# Substitutions in a nanobody against a phage head-tail connector protein

A binder that covers a polar group takes away its water, and it generally must offer a hydrogen bond in return. This site on the phage gp6-like head-tail connector protein posed that problem repeatedly, because its helices and loops mixed acidic, basic and amide side chains with hydrocarbon surface. All structures and binding outcomes described here came from computation, and none was measured at the bench.

Target sequence: MIDLAKAKLHCRVDHDDEDTLIQAYIDAANEQIQAHLDRKVITTEAERVNENDLVDNKALDAARLLFVAHLYANREATIQATIELPLGYWSLIQPYRNMGV

Starting nanobody: EVQLVESGGRLVRTGGSLRLSCAASGYDFSIYAMGWFRQAPGKEREVVAAIGGSAKFIWYADSVKGRFTISRDNAKNTVYLQMNSLKPEDTAVYYCARIKFFYLLIGSAEDADYWGQGTQVTVSS

Modelled complex:
Amino acid sequence: MIDLAKAKLHCRVDHDDEDTLIQAYIDAANEQIQAHLDRKVITTEAERVNENDLVDNKALDAARLLFVAHLYANREATIQATIELPLGYWSLIQPYRNMGV
Amino acid sequence: EVQLVESGGRLVRTGGSLRLSCAASGYDFSIYAMGWFRQAPGKEREVVAAIGGSAKFIWYADSVKGRFTISRDNAKNTVYLQMNSLKPEDTAVYYCARIKFFYLLIGSAEDADYWGQGTQVTVSS
Repeated sequence: MIDLAKAKLHCRVDHDDEDTLIQAYIDAANEQIQAHLDRKVITTEAERVNENDLVDNKALDAARLLFVAHLYANREATIQATIELPLGYWSLIQPYRNMGV
Repeated sequence: EVQLVESGGRLVRTGGSLRLSCAASGYDFSIYAMGWFRQAPGKEREVVAAIGGSAKFIWYADSVKGRFTISRDNAKNTVYLQMNSLKPEDTAVYYCARIKFFYLLIGSAEDADYWGQGTQVTVSS
């Protein structure tokens, strides 16, 4: 998981005027990553409900930062803008996709 | 197997209201965005409304804003479309669909990876 301070640092934001927007991008990243993985992401092993649940990790944090930075760079478009994610994002999540184990 | 089953489409008069339902099965419903699309005769299938897995994020096409409301009940694996102030232009087959990339929505059939069979909505004058 990433927090607001880390997301702001990654996006080179040194003010608080867009905190609500950037938090919405973090929340969007968390939701979208689960759908891309076809897996629920959990914080600790004790939270496991399904065998396929994935315990969070640092590769997913890097993917979250790339996702947030992508949305932030294109924030003048709509949130649902038709913008392809960077290849680095896909490379970070590919090993954890449900289809691959 | 992913299955999406729409219901609730029927004939209504202009100004009327109608609620569509879509029952989902075969996957973890709570982690996927869902959408309602429609296709009028002779037109391309278009996105009408979409909702994120947690229901935190909702999107509407401009043509339906203020008249249609999308919602979901993750306990029942069901997504809904409440349609108010219906117009003849709303006449279409309405499709429930699972959205591949909600935050990258392009407004076309390519946004979705699984579809229901559709339910007909007809709005008469």

Residues are numbered sequentially along each chain, without an antibody numbering scheme. Every substitution lay in one of the nanobody's binding loops (CDR1, CDR2 or CDR3). Each mutant was compared with the parent sequence, meaning the best design up to that point, and replaced it only if it ranked higher.

1. I106K put a lysine in place of a CDR3 isoleucine that rested against target Thr82. Predicted affinity was essentially unchanged. Lys106 formed a salt bridge with target Glu84, while binder Leu104 lost its contact with target Ile83, so gain and loss may have cancelled.

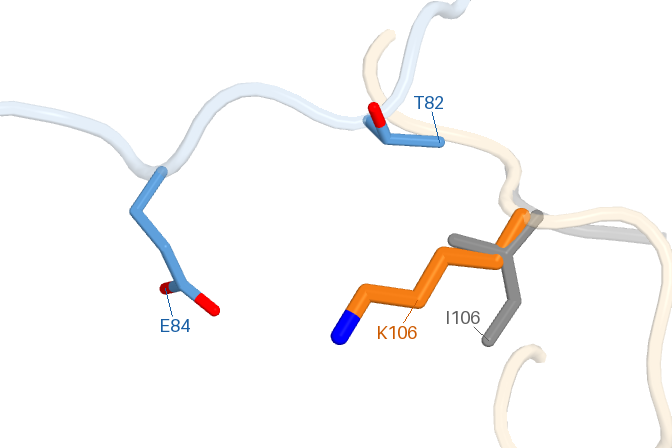
I106K beside target Thr82 and Glu84, with the old side chain gray, the new one orange and target residues blue. The close-ups each come from a single predicted structure, whose polar contacts are dashed; the text counts only contacts that most of the models share.

2. S54Y in CDR2 was combined with F101L in CDR3. Ser54 had hydrogen-bonded to target Glu31, and Phe101 had lain against target His36 and Trp90. The double mutant ranked lower. It could not be placed reliably on the target, and neither substitution could be blamed individually.

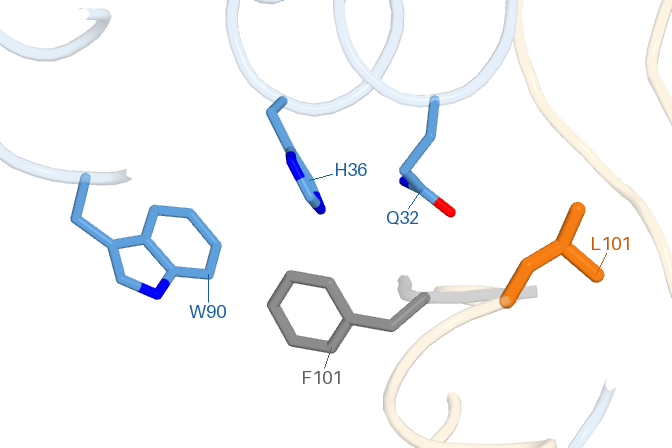
F101L near target Gln32, His36 and Trp90, with the mutant laid onto the parent's pose.

3. I31Q introduced an amide into CDR1, where isoleucine had nestled among target Gln34, Asp38, Arg39 and Lys40. By the model, the mutant was far less likely to bind, and its position was uncertain. Polar residues also have hydrocarbon segments, and isoleucine probably fitted against these better than glutamine could.

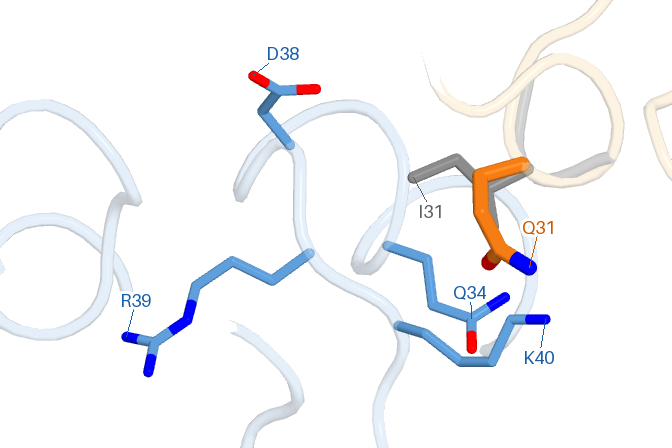
I31Q superimposed on the parent's pose, among target Gln34, Asp38, Arg39 and Lys40.

4. F101H exchanged the phenyl ring beside target His36 and Trp90 for an imidazole. Predicted affinity rose, and His101 entered the parent sequence. The new ring hydrogen-bonded to target His36, which phenylalanine could not do. That bond apparently outweighed the contacts lost between binder Phe57 and target Ala24, and between binder Tyr103 and target Phe67.

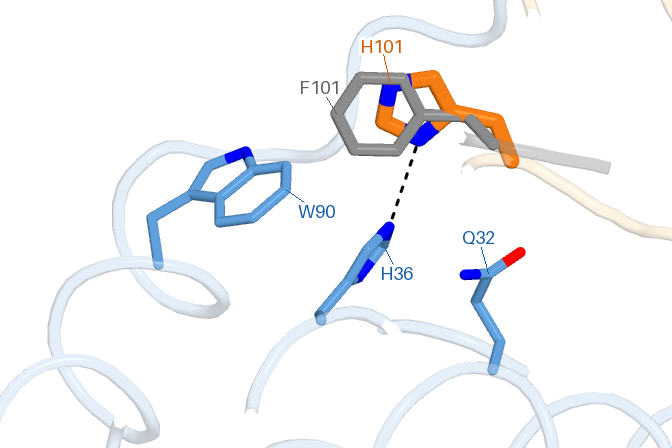
F101H with target Gln32, His36 and Trp90.

5. I106N placed a short polar side chain where isoleucine now leaned on target Gln80. The mutant underperformed in silico. Asn106 only grazed that glutamine, and the lost packing seemingly cost more than was recovered by new contacts from binder Phe57 to target Ala24 and from binder Tyr103 to target Glu31 and Gln32.

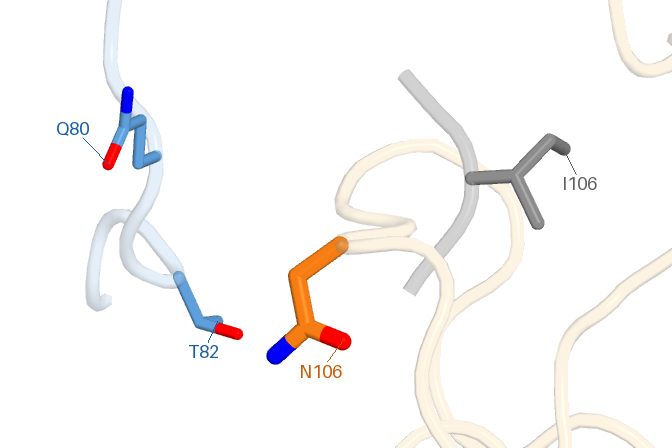
I106N near target Gln80 and Thr82, with the parent laid onto the mutant's pose.

6. Y32M replaced a CDR1 tyrosine that covered target Ala35 and hydrogen-bonded both to its backbone and to target Asp38. The substitution was predicted to impair binding. Met32 kept the alanine contact, and binder His101 gained one with target Trp90, but the tyrosine's hydrogen bonds were gone. Their loss was the likely cause.

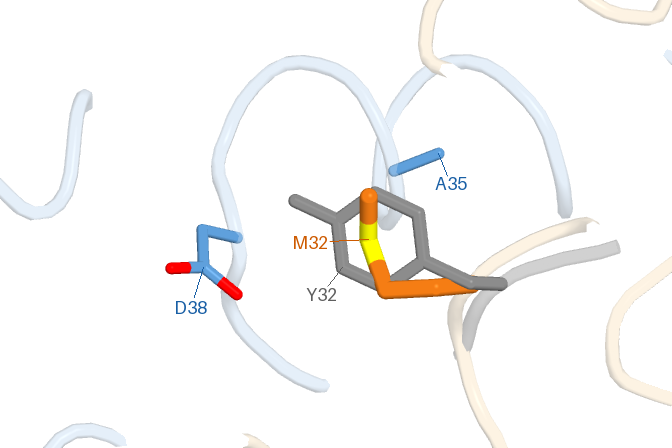
Y32M beside target Ala35 and Asp38.

7. L105G removed a CDR3 side chain that only brushed target Ile79 and Gln80. The ranking hardly moved. Gly105 made glancing contact with target Ile79 and Thr82, while binder Phe57 reached target Ala24 and binder Tyr103 engaged target Glu31. The leucine presumably contributed little in this parent.

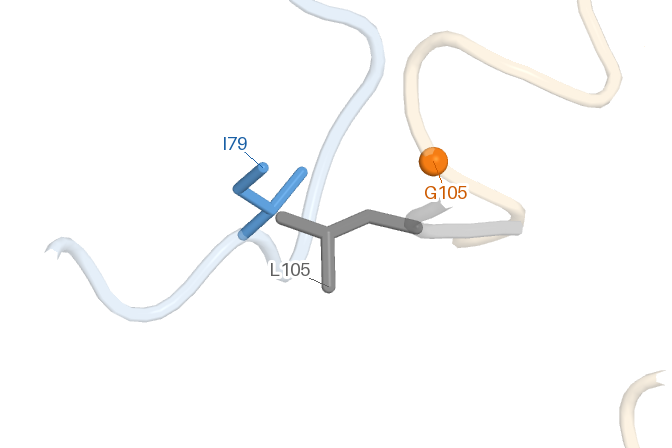
L105G near target Ile79, with the parent superimposed on the mutant's pose.

8. Y103E substituted glutamate for a CDR3 tyrosine that was in light contact with target Leu71. Predicted affinity fell sharply, and no dependable arrangement of the complex emerged. So faint a contact did not explain so large a loss, although a carboxylate would plausibly be costly to bury in this largely hydrophobic region.

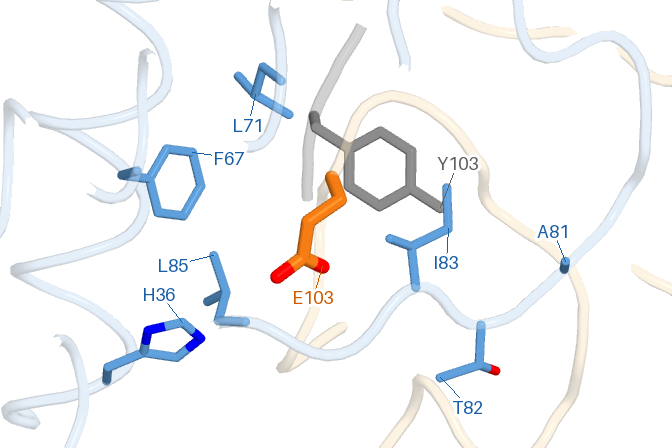
Y103E with nearby target residues, including His36, Phe67, Leu71, Ile83 and Leu85.

9. I31S shortened the side chain lodged against target Gln34, Asp38, Arg39 and Lys40. This mutant ranked far lower, and its placement was unresolved. Serine probably offered too little nonpolar surface to fill the space that isoleucine had occupied.

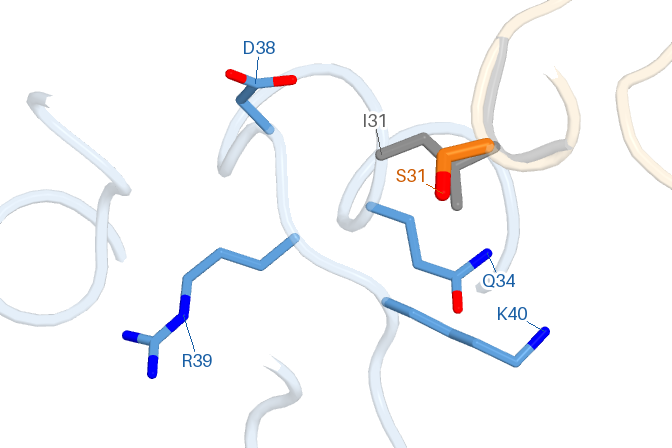
I31S laid onto the parent's pose, with target Gln34, Asp38, Arg39 and Lys40.

10. I31Q was made again, now in the presence of binder His101, with Ile31 still touching the same target residues. It was predicted to impair binding severely, once more without a reliable pose. Since a small and a larger polar residue had both fared badly, branched hydrocarbon seemed to matter more than size alone.

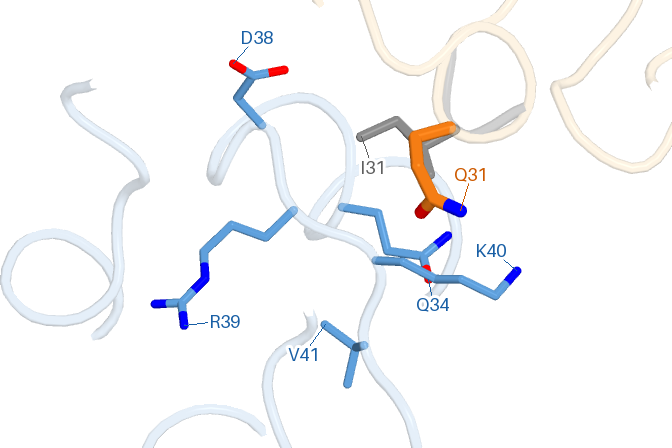
I31Q overlaid on the parent's pose, near target Gln34, Asp38, Arg39, Lys40 and Val41.

11. K100L altered a CDR3 lysine that made a backbone hydrogen bond to target Gln32 and lay near target Arg97. The mutant outperformed the parent sequence in silico and replaced it. Leu100 kept the backbone bond, binder Phe57 regained target Ala24, and binder Tyr103 touched and hydrogen-bonded to target Glu31. Relief of repulsion between the two positive charges was a likely reason for the gain.

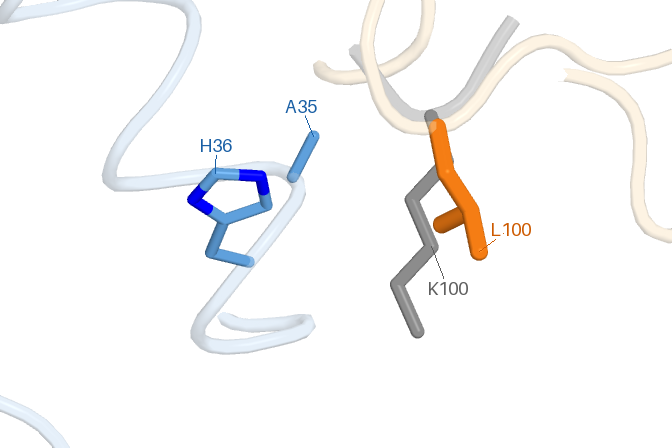
K100L beside target Ala35 and His36.

12. G53A and G107V gave side chains to two glycines. Gly53 in CDR2 had bonded through its backbone to target Glu31, whereas Gly107 in CDR3 had no consistent partner. Predicted affinity rose greatly, and both substitutions were carried forward. Ala53 retained the hydrogen bond, and Val107 just reached target Gln80. Binder Leu100 added a backbone bond to target His36, and binder Tyr103 left target Ala28 and Glu31 for His36 and Leu71. Replacing flexible glycines may have steadied the loops in a better fit, but the share due to each was unknown.

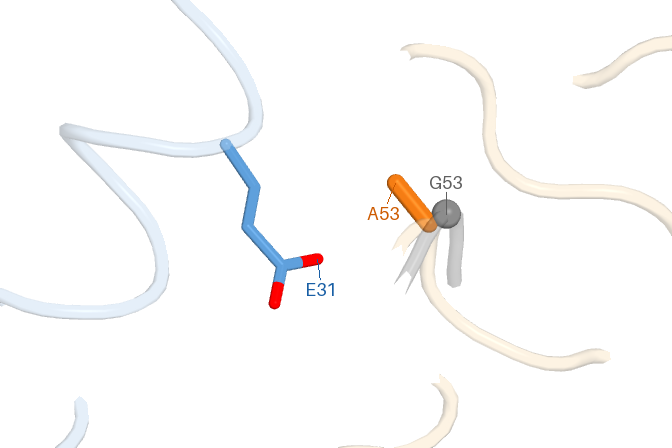
G53A next to target Glu31.

13. S30T and Y32G changed CDR1 together. Ser30 had skimmed target Lys40, and Tyr32 had held target Ala35 and Asp38. The model made this mutant much less likely to bind. Thr30 hydrogen-bonded to the lysine, but Gly32 made no lasting contact, and binder Leu100, Leu104 and Leu105 lost packing against target His36, Ala24 and Ile83, respectively. Given Y32M, the missing tyrosine was a plausible cause, though the pair was not separated.

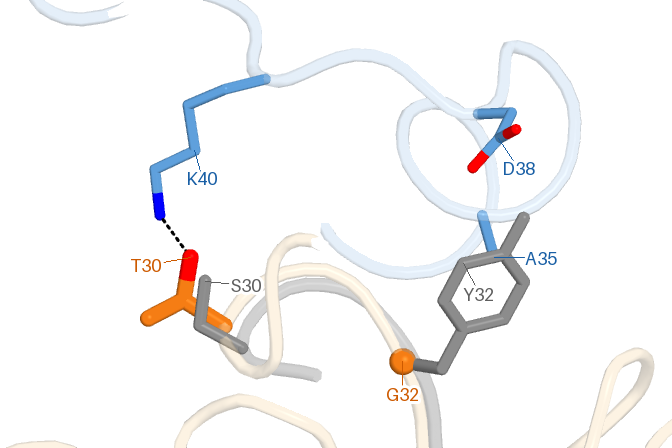
Y32G and S30T with target Ala35, Asp38 and Lys40.

14. G52S added a small polar side chain to CDR2, where glycine had scarcely met target Glu31. The mutant ranked about level with the parent sequence. Ser52 and the backbone of binder Ser54 both gained hydrogen bonds to that glutamate, while binder Phe57 lost contact with it. The new bonds may only have repaid the lost packing and displaced water.

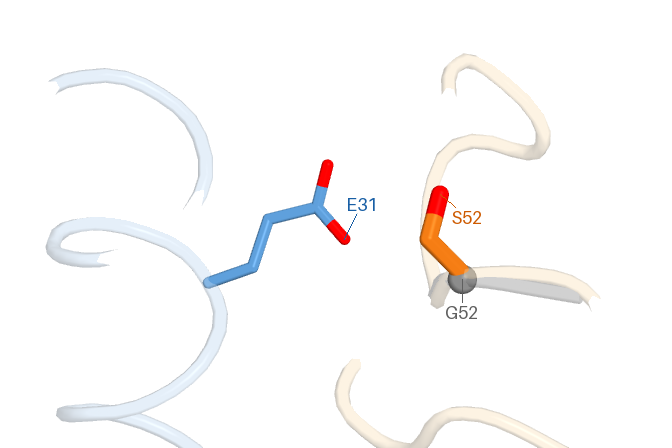
G52S beside target Glu31.

15. H101Y enlarged a residue that hydrogen-bonded to target His36, touched target Trp90 and bonded through its backbone to target Gln80. Predicted affinity fell. Tyr101 lay against both target rings but made neither hydrogen bond. Binder Leu100 also lost its bond to target Gln32, though it gained contact with target Ala35. As with phenylalanine, aromatic packing appeared a poor replacement for histidine's polar interaction.

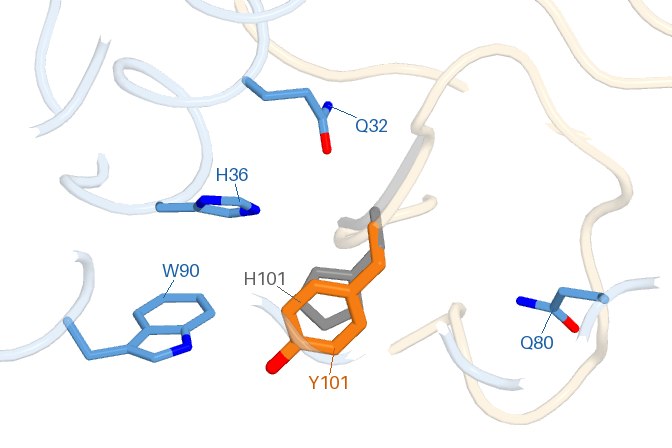
H101Y among target Gln32, His36, Gln80 and Trp90.

16. I106R replaced the isoleucine that by now rested on target Ile79 and shared a backbone-to-backbone hydrogen bond with target Gln80. The substitution was predicted to improve binding and was kept. Arg106 made the same contacts, so these did not explain the gain. Charge alone was a doubtful explanation, since lysine had made no difference in an earlier parent.

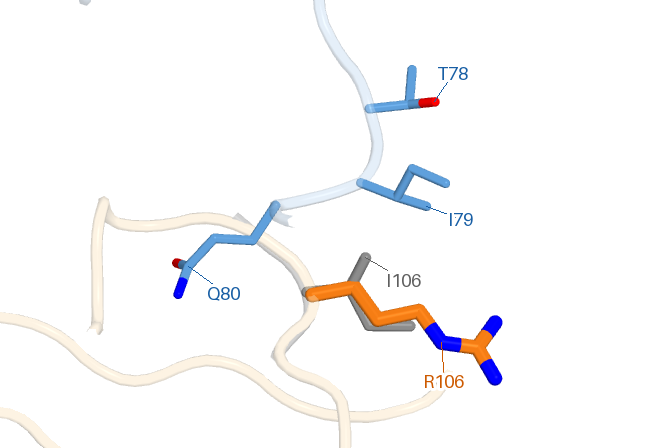
I106R alongside target Thr78, Ile79 and Gln80.

17. R106L put leucine in place of the arginine adjoining target Ile79 and Gln80. The mutant ranked lower. Leu106 touched target Ile83 instead, and target Gln80 lost its hydrogen bonds to the backbone of binder residues 101, 103 and 106, along with its packing against binder Tyr103. Leucine may have favored a loop arrangement that could not sustain this network.

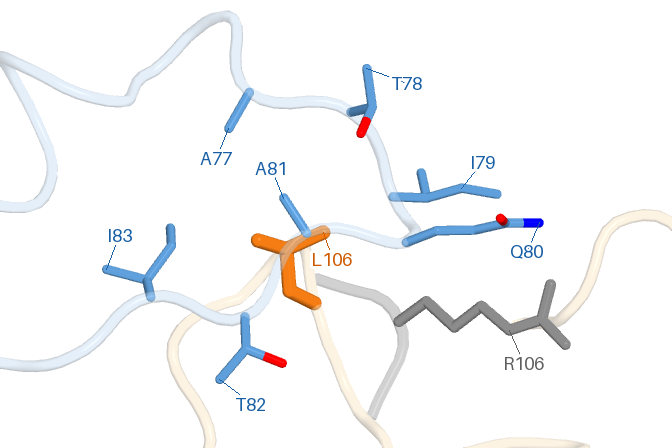
R106L beside the target segment from Ala77 to Ile83.

18. G52L was paired with L105R. Gly52 had lightly touched target Glu31, while Leu105 now sat against target Ala77, Ile79, Gln80 and Ile83. Predicted affinity stayed about the same, and neither substitution was retained. Leu52 pressed against the glutamate, and Arg105 hydrogen-bonded to target Tyr25 and the backbone of target Asn74 while keeping the Gln80 and Ile83 contacts. Binder Ser54 and Leu100 also gained contacts, but binder Phe57 withdrew from target Ala24, Asp27 and Ala28, perhaps offsetting the additions.

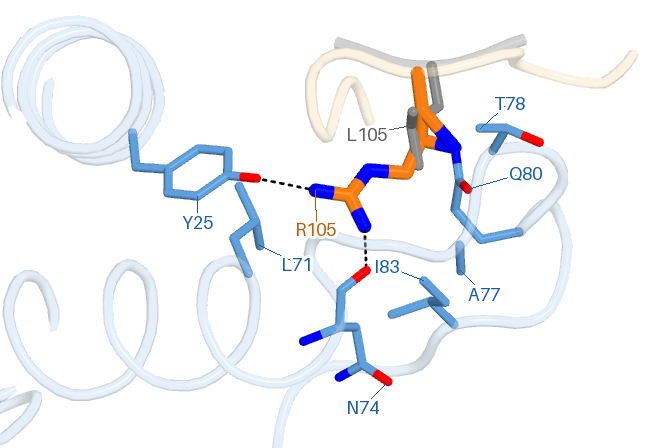
L105R with surrounding target residues, including Tyr25, Asn74, Ala77, Gln80 and Ile83.

The best design was mutant 16, which carried G53A, K100L, F101H, I106R and G107V. It ranked far higher than the starting nanobody, and its interface was predicted with confidence.

Final nanobody: EVQLVESGGRLVRTGGSLRLSCAASGYDFSIYAMGWFRQAPGKEREVVAAIGASAKFIWYADSVKGRFTISRDNAKNTVYLQMNSLKPEDTAVYYCARILHFYLLRVSAEDADYWGQGTQVTVSS

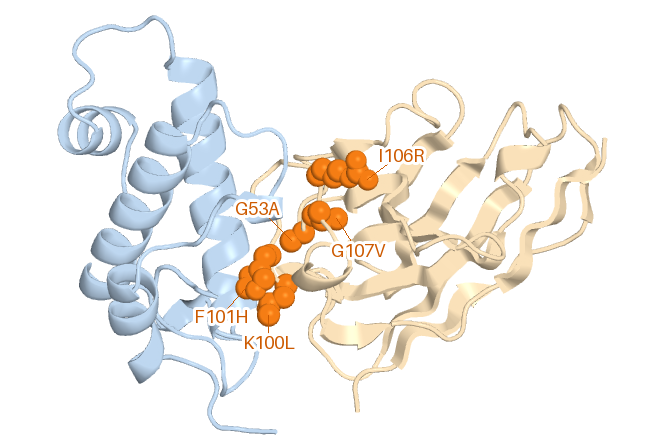
The whole final complex, with the target pale blue, the binder pale orange and side chains that differ from the start as orange spheres.

In CDR1, the predictions favored a branched hydrophobic residue, Ile31, against target Gln34 and Asp38 to Lys40, together with Tyr32 to hydrogen-bond to target Ala35 and Asp38. In CDR2, Ala53 and Ser54 bonded to target Glu31, and Phe57 lay along the same helix. Extra contacts from binder position 52 brought no net predicted benefit.

In CDR3, the preferred residues were an uncharged Leu100, a hydrogen-bonding His101 opposite target His36, and an aromatic Tyr103 against target Phe67, Leu71, Ile83 and Leu85. Arginine ranked best at binder position 106, and Ala53 and Val107 were favored as a pair over glycines. Backbone hydrogen bonds tied CDR3 to target Gln32, His36 and Gln80. The predictions argued against disturbing those bonds, and against giving the binder a polar residue at 31, a positive charge at 100, a carboxylate at 103, or side chains at 32 and 101 that gave up their hydrogen bonds.